# Fitting a nanobody to the helices and loops of VapC

This site on the ribonuclease VapC from Alphaproteobacteria posed a problem of mixed chemistry. Its helices offered hydrophobic side chains, but glutamates, arginines and a polar stretch of loop lay close by. A binder had to cover the greasy surface while leaving charged groups either paired or open to water.

The structures and binding changes for each variant were computed, not measured.

Target sequence: MTAVLDASAALAVIFGEPGEARVRRAMNAGAAMSTVNLAEVVARLARIGRSRDEIARVRESLMAGLAFIDVDESVAVEAGLAIVVTRDHGLSLGDRICLMLAKARGVPVLTADGGMAAVADGLGVTVELIR

Starting nanobody (VHH) sequence: QVQLQESGGGLVQAGGSLRLSCAASERSFFLYSVGWFRQAPGREREFLAQITGILGRTYYAESVKDRTTISRDNAKNTVYLEMNNLNADDTGIYFCAAILFAYRLYEEEVQYWGQGTQVTVSS

Folding the sequences together gives this model.
Amino acid sequence: MTAVLDASAALAVIFGEPGEARVRRAMNAGAAMSTVNLAEVVARLARIGRSRDEIARVRESLMAGLAFIDVDESVAVEAGLAIVVTRDHGLSLGDRICLMLAKARGVPVLTADGGMAAVADGLGVTVELIR
Amino acid sequence: QVQLQESGGGLVQAGGSLRLSCAASERSFFLYSVGWFRQAPGREREFLAQITGILGRTYYAESVKDRTTISRDNAKNTVYLEMNNLNADDTGIYFCAAILFAYRLYEEEVQYWGQGTQVTVSS
């Protein structure tokens, strides 16, 4: 495992947004994403009108390079505590879970969200902006 | 494995139009970026056009963008290339190409190639 992706990074690959090449390389080396961030990806696909079956195919295709990690109690507690550092940067619970999963695994987060980069030092997590 | 089947090639008159189809037997084909390349005899294969999976964004080579349209019908697992105002320089083998997700189609990164279909433009 070389990186943890947030939803914006996964969507860059799916939709061909700027930065997708970096994410593709991380997935080729083996990347992970929390199931909370997976829910965000699924919601975006549902909102643009993709059917349940189409979304299942997207998920299956992502699994070739992307492991989906359930949120355990340890990561959940750390994500809750992270609110102290992140509250003024507009980060969601999903963002905090993404950051704390990466910290627990000792790998960087890949994201398009500058707000995540802004809190990286305060949380002791490496964040790499894909664009 | 994705298998791509081109059709619609053959002999066309100069000034005429080309209508190619690329059909696939892969149920997840809607996820793939699909495009067309061509190769004239003795020359390197050149990119013509691409349409991405899911959002359907299109990209065209500058040399053909004013007379070329790429489109897709996901219900039929088919991508189409239309090119108008053909001339002798358009003669060559036309290849369908695919790569998973919305990646740009660079020749060296193509995952699946069709067998190619010959297009010959006569004067």
């Amino acid at each position: 495992m070389t990186a943890v992706l947030d939803a914006s990074a996964a969507l860059a690959v799916i939709f061909g947004e700027p930065g997708e090449a970096r994410v593709r390389r991380a997935m080729n080396a083996g990347a992970a994403m929390s199931t909370v961030n997976l829910a965000e990806v699924v919601a975006r696909l549902a909102r643009i009108g993709r059917s349940r079956d189409e979304i299942a195919r997207v998920r299956e295709s992502l699994m070739a390079g992307l492991a989906f990690i359930d949120v355990d109690e340890s990561v959940a507690v750390e994500a809750g505590l992270a609110i102290v550092v992140t509250r003024d940067h507009g980060l969601s619970l999903g963002d905090r879970i993404c950051l704390m999963l990466a910290k627990a695994r000792g790998v960087p987060v890949l994201t398009a969200d500058g707000g995540m980069a802004a809190v990286a030092d305060g949380l002791g997590v490496t964040v790499e902006l894909i664009r | 494995q994705v298998q791509l089947q081109e059709s619609g090639g053959g002999l066309v008159q100069a000034g005429g139009s080309l209508r190619l189809s690329c059909a696939a037997s892969e149920r997840s084909f809607f996820l793939y970026s699909v495009g067309w390349f061509r190769q004239a005899p003795g020359r390197e294969r050149e990119f013509l056009a691409q349409i991405t999976g899911i959002l359907g964004r299109t990209y065209y080579a500058e040399s053909v963008k004013d007379r070329t349209t790429i489109s897709r019908d996901n219900a039929k697992n088919t991508v189409y290339l239309e090119m108008n105002n053909l001339n002798a320089d358009d003669t060559g083998i036309y290849f369908c190409a695919a790569i998973l997700f919305a990646y740009r189609l660079y020749e060296e990164e193509v995952q699946y190639w069709g067998q190619g279909t010959q297009v010959t433009v006569s004067s």

Residues were numbered sequentially along each chain, without an antibody scheme. At the start, the binder's CDR1 lay along the target helix bearing Glu54, Arg57 and Val58, and its CDR2 covered target Phe15. In CDR3, binder Phe101 rested against a largely hydrophobic patch, and binder Glu109 formed a salt bridge with target Arg24. Each mutant was made from, and compared with, the incumbent, meaning the best design so far.

## CDR3 and the target surface around Glu20 and Arg24

Predicted binding after F101Y+E109D was about the same, and the starting design stayed. Binder Tyr101 kept the phenylalanine's contacts with target Val13, Ile14, Ser61 and Leu62, adding a hydrogen bond to Ser61 and a backbone one to Arg24. The shorter binder Asp109 lost the salt bridge, and binder Phe30 and Leu100 lost some packing, so gains and losses may have cancelled.

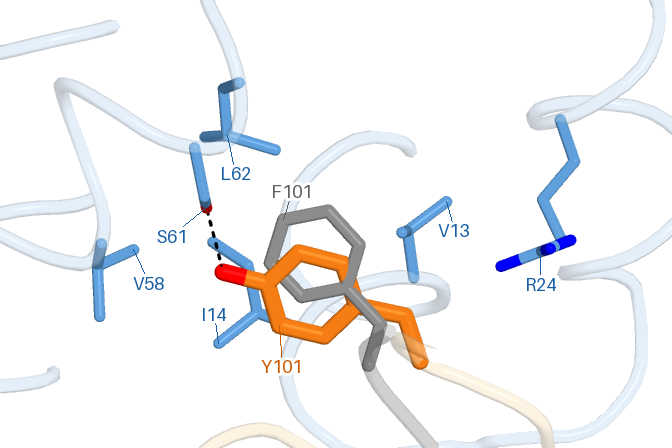
F101Y beside target Val13, Ile14, Arg24, Ser61 and Leu62, with the old side chain gray, the new one orange and target residues blue. Dashes in these pictures mark polar contacts in a single prediction; only those that persist from model to model count as bonds in the text.

The E108D mutant was predicted to bind more strongly than the incumbent, and replaced it. Neither acid at this CDR3 position made steady contact with the target, and binder Phe30 slipped off target Val58. The contacts did not explain the gain.

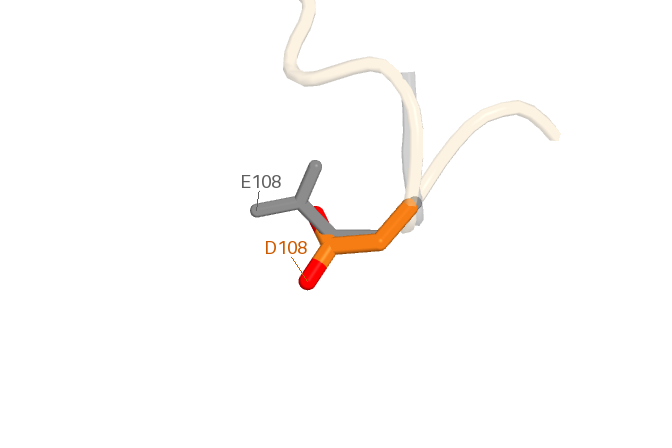
E108D, with no target residue near enough to draw.

R27Y+F101Y+Y103S seemed to diminish predicted affinity sharply and was dropped. The mutant could not be placed reliably on the target. In the incumbent, binder Arg27 of CDR1 leaned on target Arg57, binder Phe101 covered the hydrophobic patch, and binder Tyr103 lay across target Gly16, Glu17, Pro18 and Glu20. Serine may have been too small to cover that stretch, though its effect was not isolated.

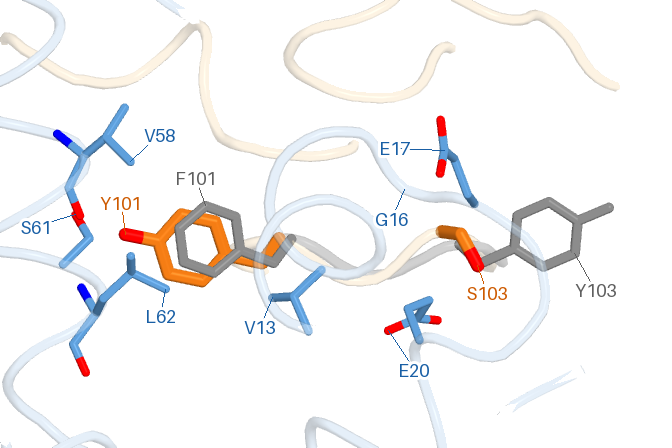
F101Y and Y103S laid onto the earlier pose, near target Val13, Gly16, Glu20 and Ser61.

Modelled binding after I99R+Y103R was essentially unchanged, so the incumbent stood. Binder Arg103 covered the same four target residues as tyrosine but lacked its backbone hydrogen bond to Glu20. Binder Ile99 had only grazed target Arg24, and arginine there put two positive charges close together, perhaps offsetting any benefit of Arg103 near the target's glutamates.

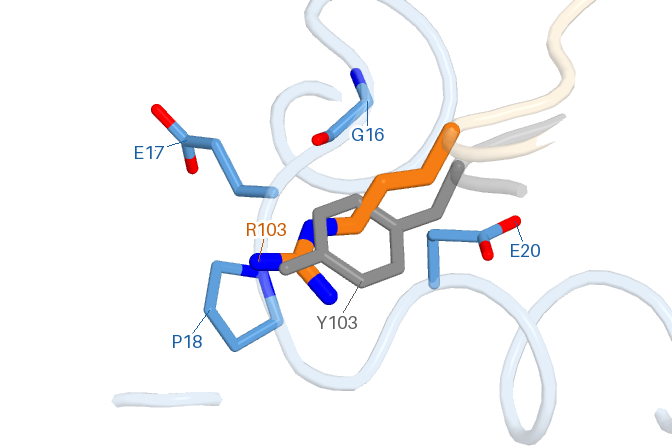
Y103R against target Gly16, Glu17, Pro18 and Glu20.

The I99V+Y103P mutant was expected to bind less strongly than the incumbent and was set aside, with no dependable pose. Valine trimmed a side chain that hardly reached the target. Proline seemed the likelier cause, since it removes the aromatic ring and constrains the backbone where the binder had hydrogen-bonded to target Glu20.

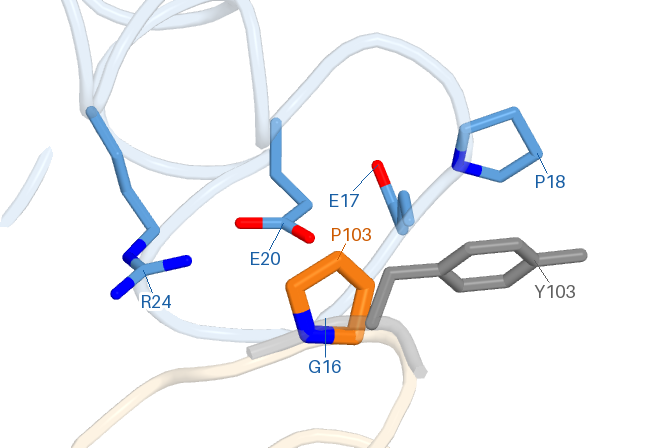
Y103P laid onto the earlier pose, beside target Gly16, Glu17, Pro18, Glu20 and Arg24.

R57S+Y103I appeared to lower computed affinity and was not kept. Binder Arg57, in CDR2, had only brushed target Gly16. The mutant's placement was uncertain, but branched isoleucine may have spanned the target loop less well than tyrosine.

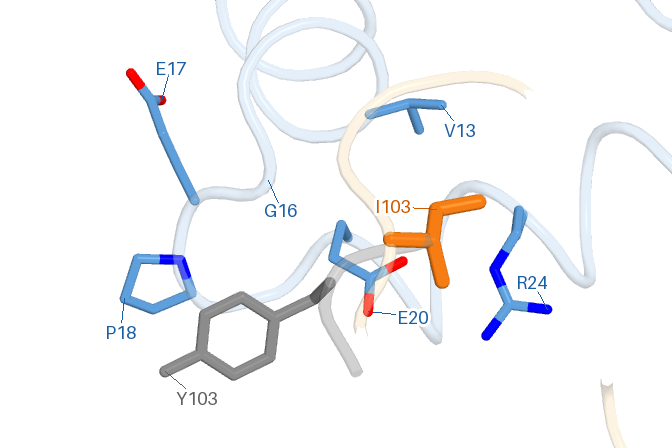
Y103I near target Gly16, Glu17, Pro18 and Glu20.

## CDR1, CDR2 and the target's Glu54 and Phe15

Predicted binding after F30Y+R104K was far weaker, and the incumbent remained. Binder Phe30 had rested on target Glu54, while binder Arg104 in CDR3 scarcely reached target Glu20. A hydroxyl can be costly to bury without a partner, but with no trustworthy pose, neither substitution could be singled out.

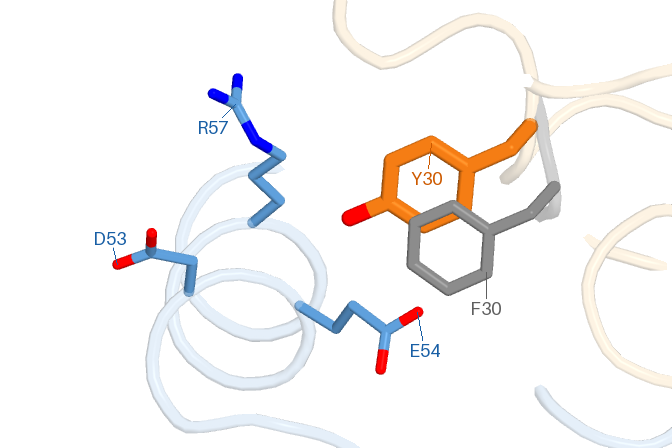
F30Y beside target Asp53, Glu54 and Arg57.

The I54F+G56K+Y103R mutant was predicted to bind more strongly than the incumbent, and all three substitutions were carried forward. In CDR2, binder Ile54 had touched only target Phe15, whereas phenylalanine also reached Ile14, Leu45 and Arg50. Binder Lys56, like the glycine before it, found no steady partner. Binder Arg103 kept both the loop packing and the backbone hydrogen bond to target Glu20, and binder Ala102 settled against target Arg24. Wider hydrophobic contact, a positive charge beside the glutamates, or both could have helped.

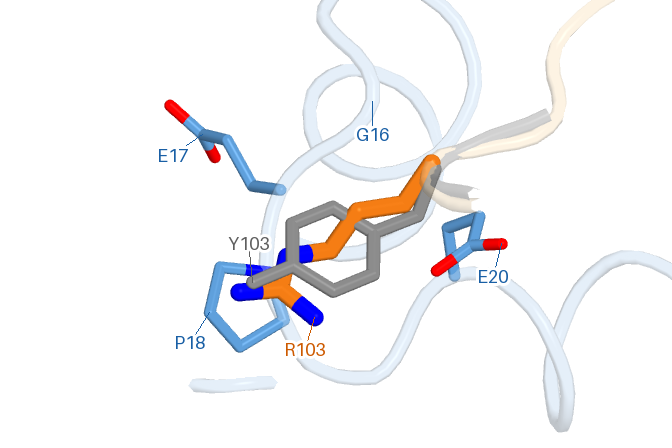
Y103R alongside target Gly16, Glu17, Pro18 and Glu20.

S33L seemed to enhance modelled affinity and joined the incumbent. Neither serine nor leucine at this CDR1 position held a target contact. However, binder Phe101 gained packing against target Met27 and a backbone hydrogen bond to target Arg24, while binder Ala102 lost its contact with that arginine. The larger side chain may have acted indirectly, by adjusting how CDR3 sat.

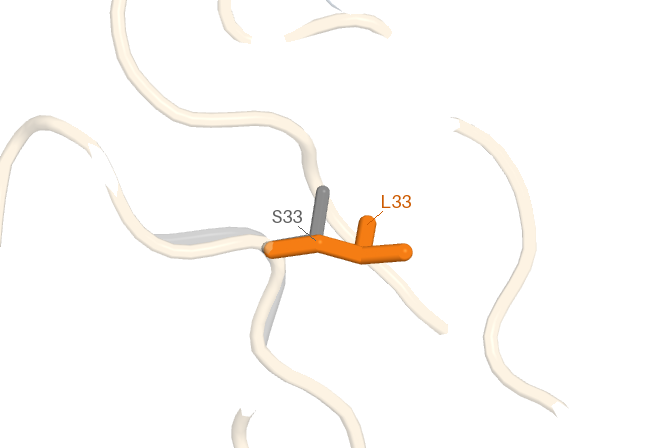
S33L, with no target residue close enough to show.

Computed binding after F54I+R57N was stronger, and this mutant became the incumbent. Restoring binder Ile54 gave up target Ile14, Leu45, Arg50 and Val58, leaving only Phe15. Binder Arg57 had skimmed target Phe15, Gly16 and Glu17, whereas asparagine made no lasting contact. These losses did not account for the gain, but they suggested that the phenylalanine's wider reach was dispensable.

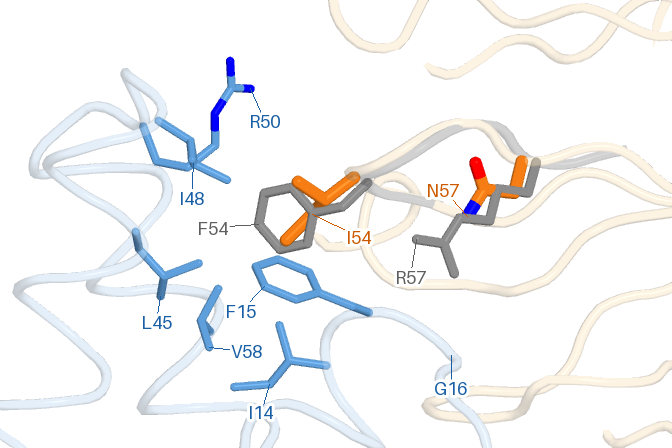
F54I and R57N near target Ile14, Phe15, Gly16, Leu45, Arg50 and Val58.

The Y32F mutant was expected to bind about as strongly as the incumbent and was not adopted. Neither ring at this CDR1 position steadily touched the target, so the hydroxyl probably mattered little to the interface.

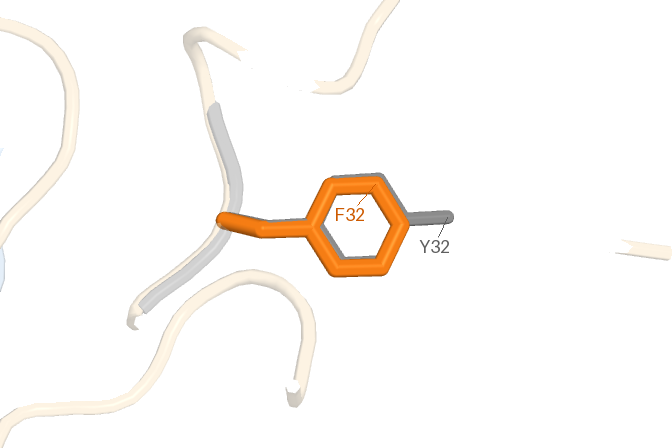
Y32F, with no target residue within drawing range.

## The target's Arg57 helix and Gly16 loop

R27H+I54P seemed to diminish predicted affinity greatly and was discarded. Binder His27 still lay against target Arg57, without arginine's like-charge pairing. Binder Pro54 kept target Phe15 and added a backbone hydrogen bond to target Arg50. These apparently benign changes left the loss unexplained.

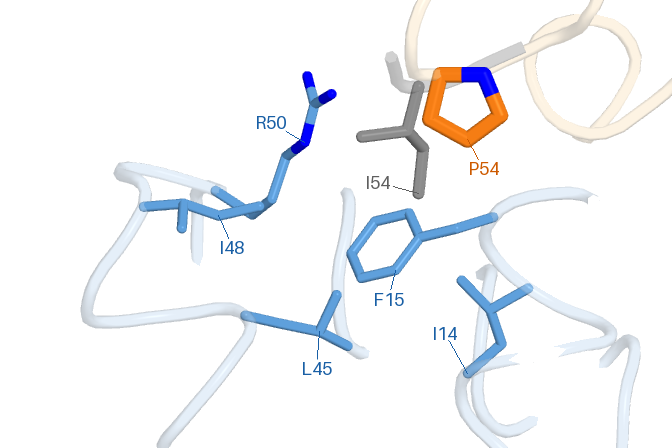
I54P among target Ile14, Phe15, Leu45, Ile48 and Arg50.

Modelled binding after L31I+R104N was stronger, and both substitutions were kept. In CDR1, binder Ile31 met target Val58 as leucine had, and binder Asn104, like arginine, only grazed target Glu20. The visible difference lay next door, where binder Arg103 gained a hydrogen bond to the backbone of target Gly16. Either substitution might have helped position it.

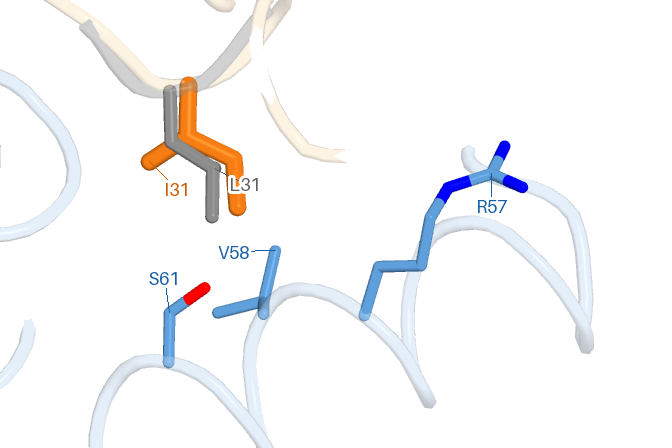
L31I beside target Arg57, Val58 and Ser61.

The R27Y+E109D mutant was predicted to bind less strongly than the incumbent and was rejected. Binder Tyr27 preserved the packing against target Arg57 and removed the like charge, but binder Asp109 again lost the salt bridge to target Arg24. Aspartate, one methylene shorter than glutamate, probably could not reach, although the tyrosine may have shared in the cost.

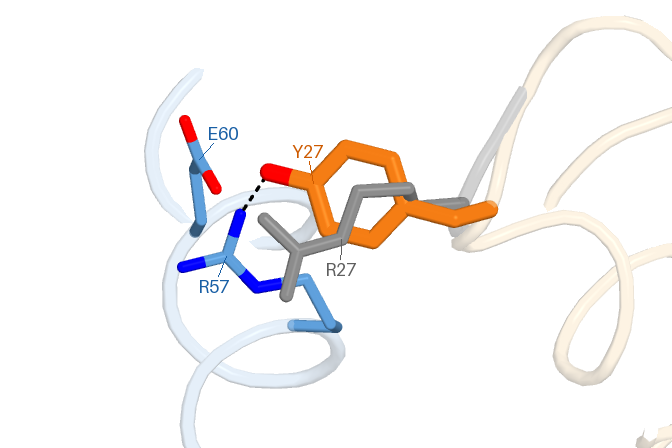
R27Y next to target Arg57 and Glu60.

I31N+F101I appeared to cut computed affinity severely and was dropped, with no reliable placement on the target. Polar asparagine replaced the binder's hydrophobic contact with target Val58. Isoleucine replaced a ring that had spanned target Val13, Ile14, Met27, Ser61 and Leu62. Either could have undermined the hydrophobic center of the interface.

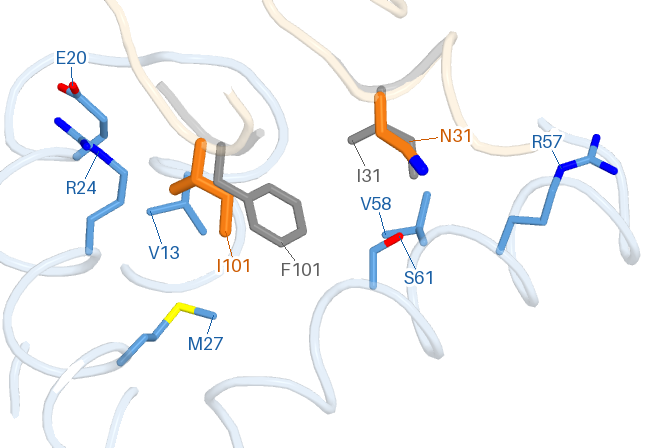
F101I and I31N laid onto the earlier pose, near target Val13, Met27, Val58 and Ser61.

Predicted binding after I31N+L55I+A102R was much weaker, so the incumbent held. No credible pose emerged. Asparagine again took away a nonpolar partner for target Val58, and isoleucine reshaped a CDR2 side chain that had covered target Phe15. Binder Ala102 had just reached target Val13, Gly16, Glu20 and Arg24, where arginine may have been too bulky.

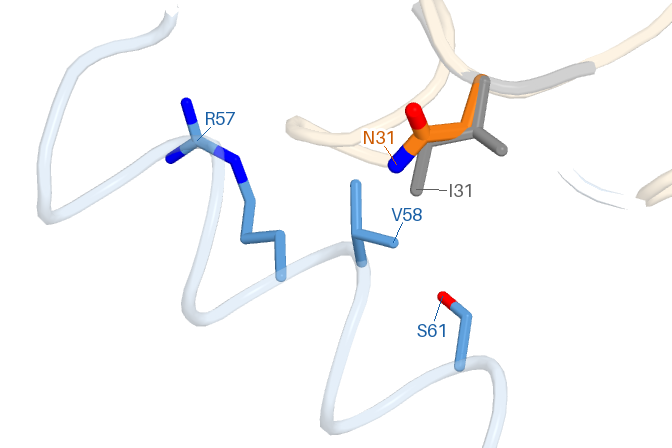
I31N laid onto the earlier pose, beside target Arg57, Val58 and Ser61.

The I31L+R103Y mutant, which restored two starting residues, was expected to bind far less strongly than the incumbent and was not kept. Binder Leu31 still met target Val58. Binder Tyr103 retained the loop packing and the backbone bond to target Glu20, and added contact with Glu17, but lost arginine's hydrogen bond to target Gly16. That bond and the positive charge may have mattered in this setting, though the substitution at binder position 31 could also have contributed.

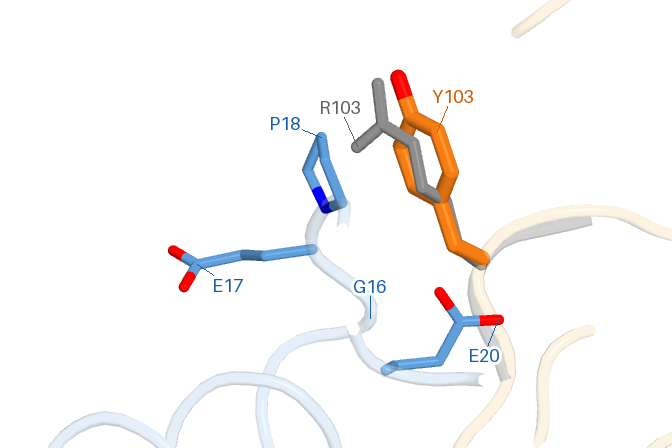
R103Y against target Gly16, Glu17, Pro18 and Glu20.

## The interface as a whole

The best design was the incumbent established by L31I+R104N. It carried L31I+S33L+G56K+R57N+Y103R+R104N+E108D, had a confidently modelled interface, and was predicted to bind far more strongly than the start.

Final sequence: QVQLQESGGGLVQAGGSLRLSCAASERSFFIYLVGWFRQAPGREREFLAQITGILKNTYYAESVKDRTTISRDNAKNTVYLEMNNLNADDTGIYFCAAILFARNLYEDEVQYWGQGTQVTVSS

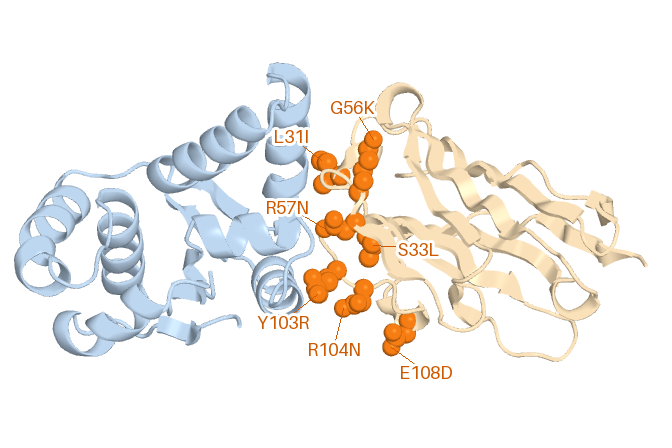
The final complex, with the target pale blue, the binder pale orange and side chains that differ from the start as orange spheres.

The predictions favored a hydrophobic center built on an aromatic ring at binder position 101, covering target Val13, Ile14, Met27 and Leu62. Around it, binder Phe30, Ile31 and Leu100 lined the target helix from Glu54 to Ser61, and binder Ile54 and Leu55 gave target Phe15 aliphatic partners. At the polar edge, they favored long side chains: binder Arg103 across the target's Gly16 to Glu20 stretch, binder Glu109 reaching target Arg24, and binder Arg27 against target Arg57 despite the like charge. Binder Leu33 and Asp108 each helped without steady target contact.

The substitutions to avoid were all tested in combination, so each warning was tentative. The predictions disfavored binders with serine, proline or isoleucine at 103, isoleucine at 101, asparagine at 31, tyrosine at 30, proline at 54, arginine at 102, or histidine or tyrosine at 27, and shortening the acid at 109 consistently cost its salt bridge.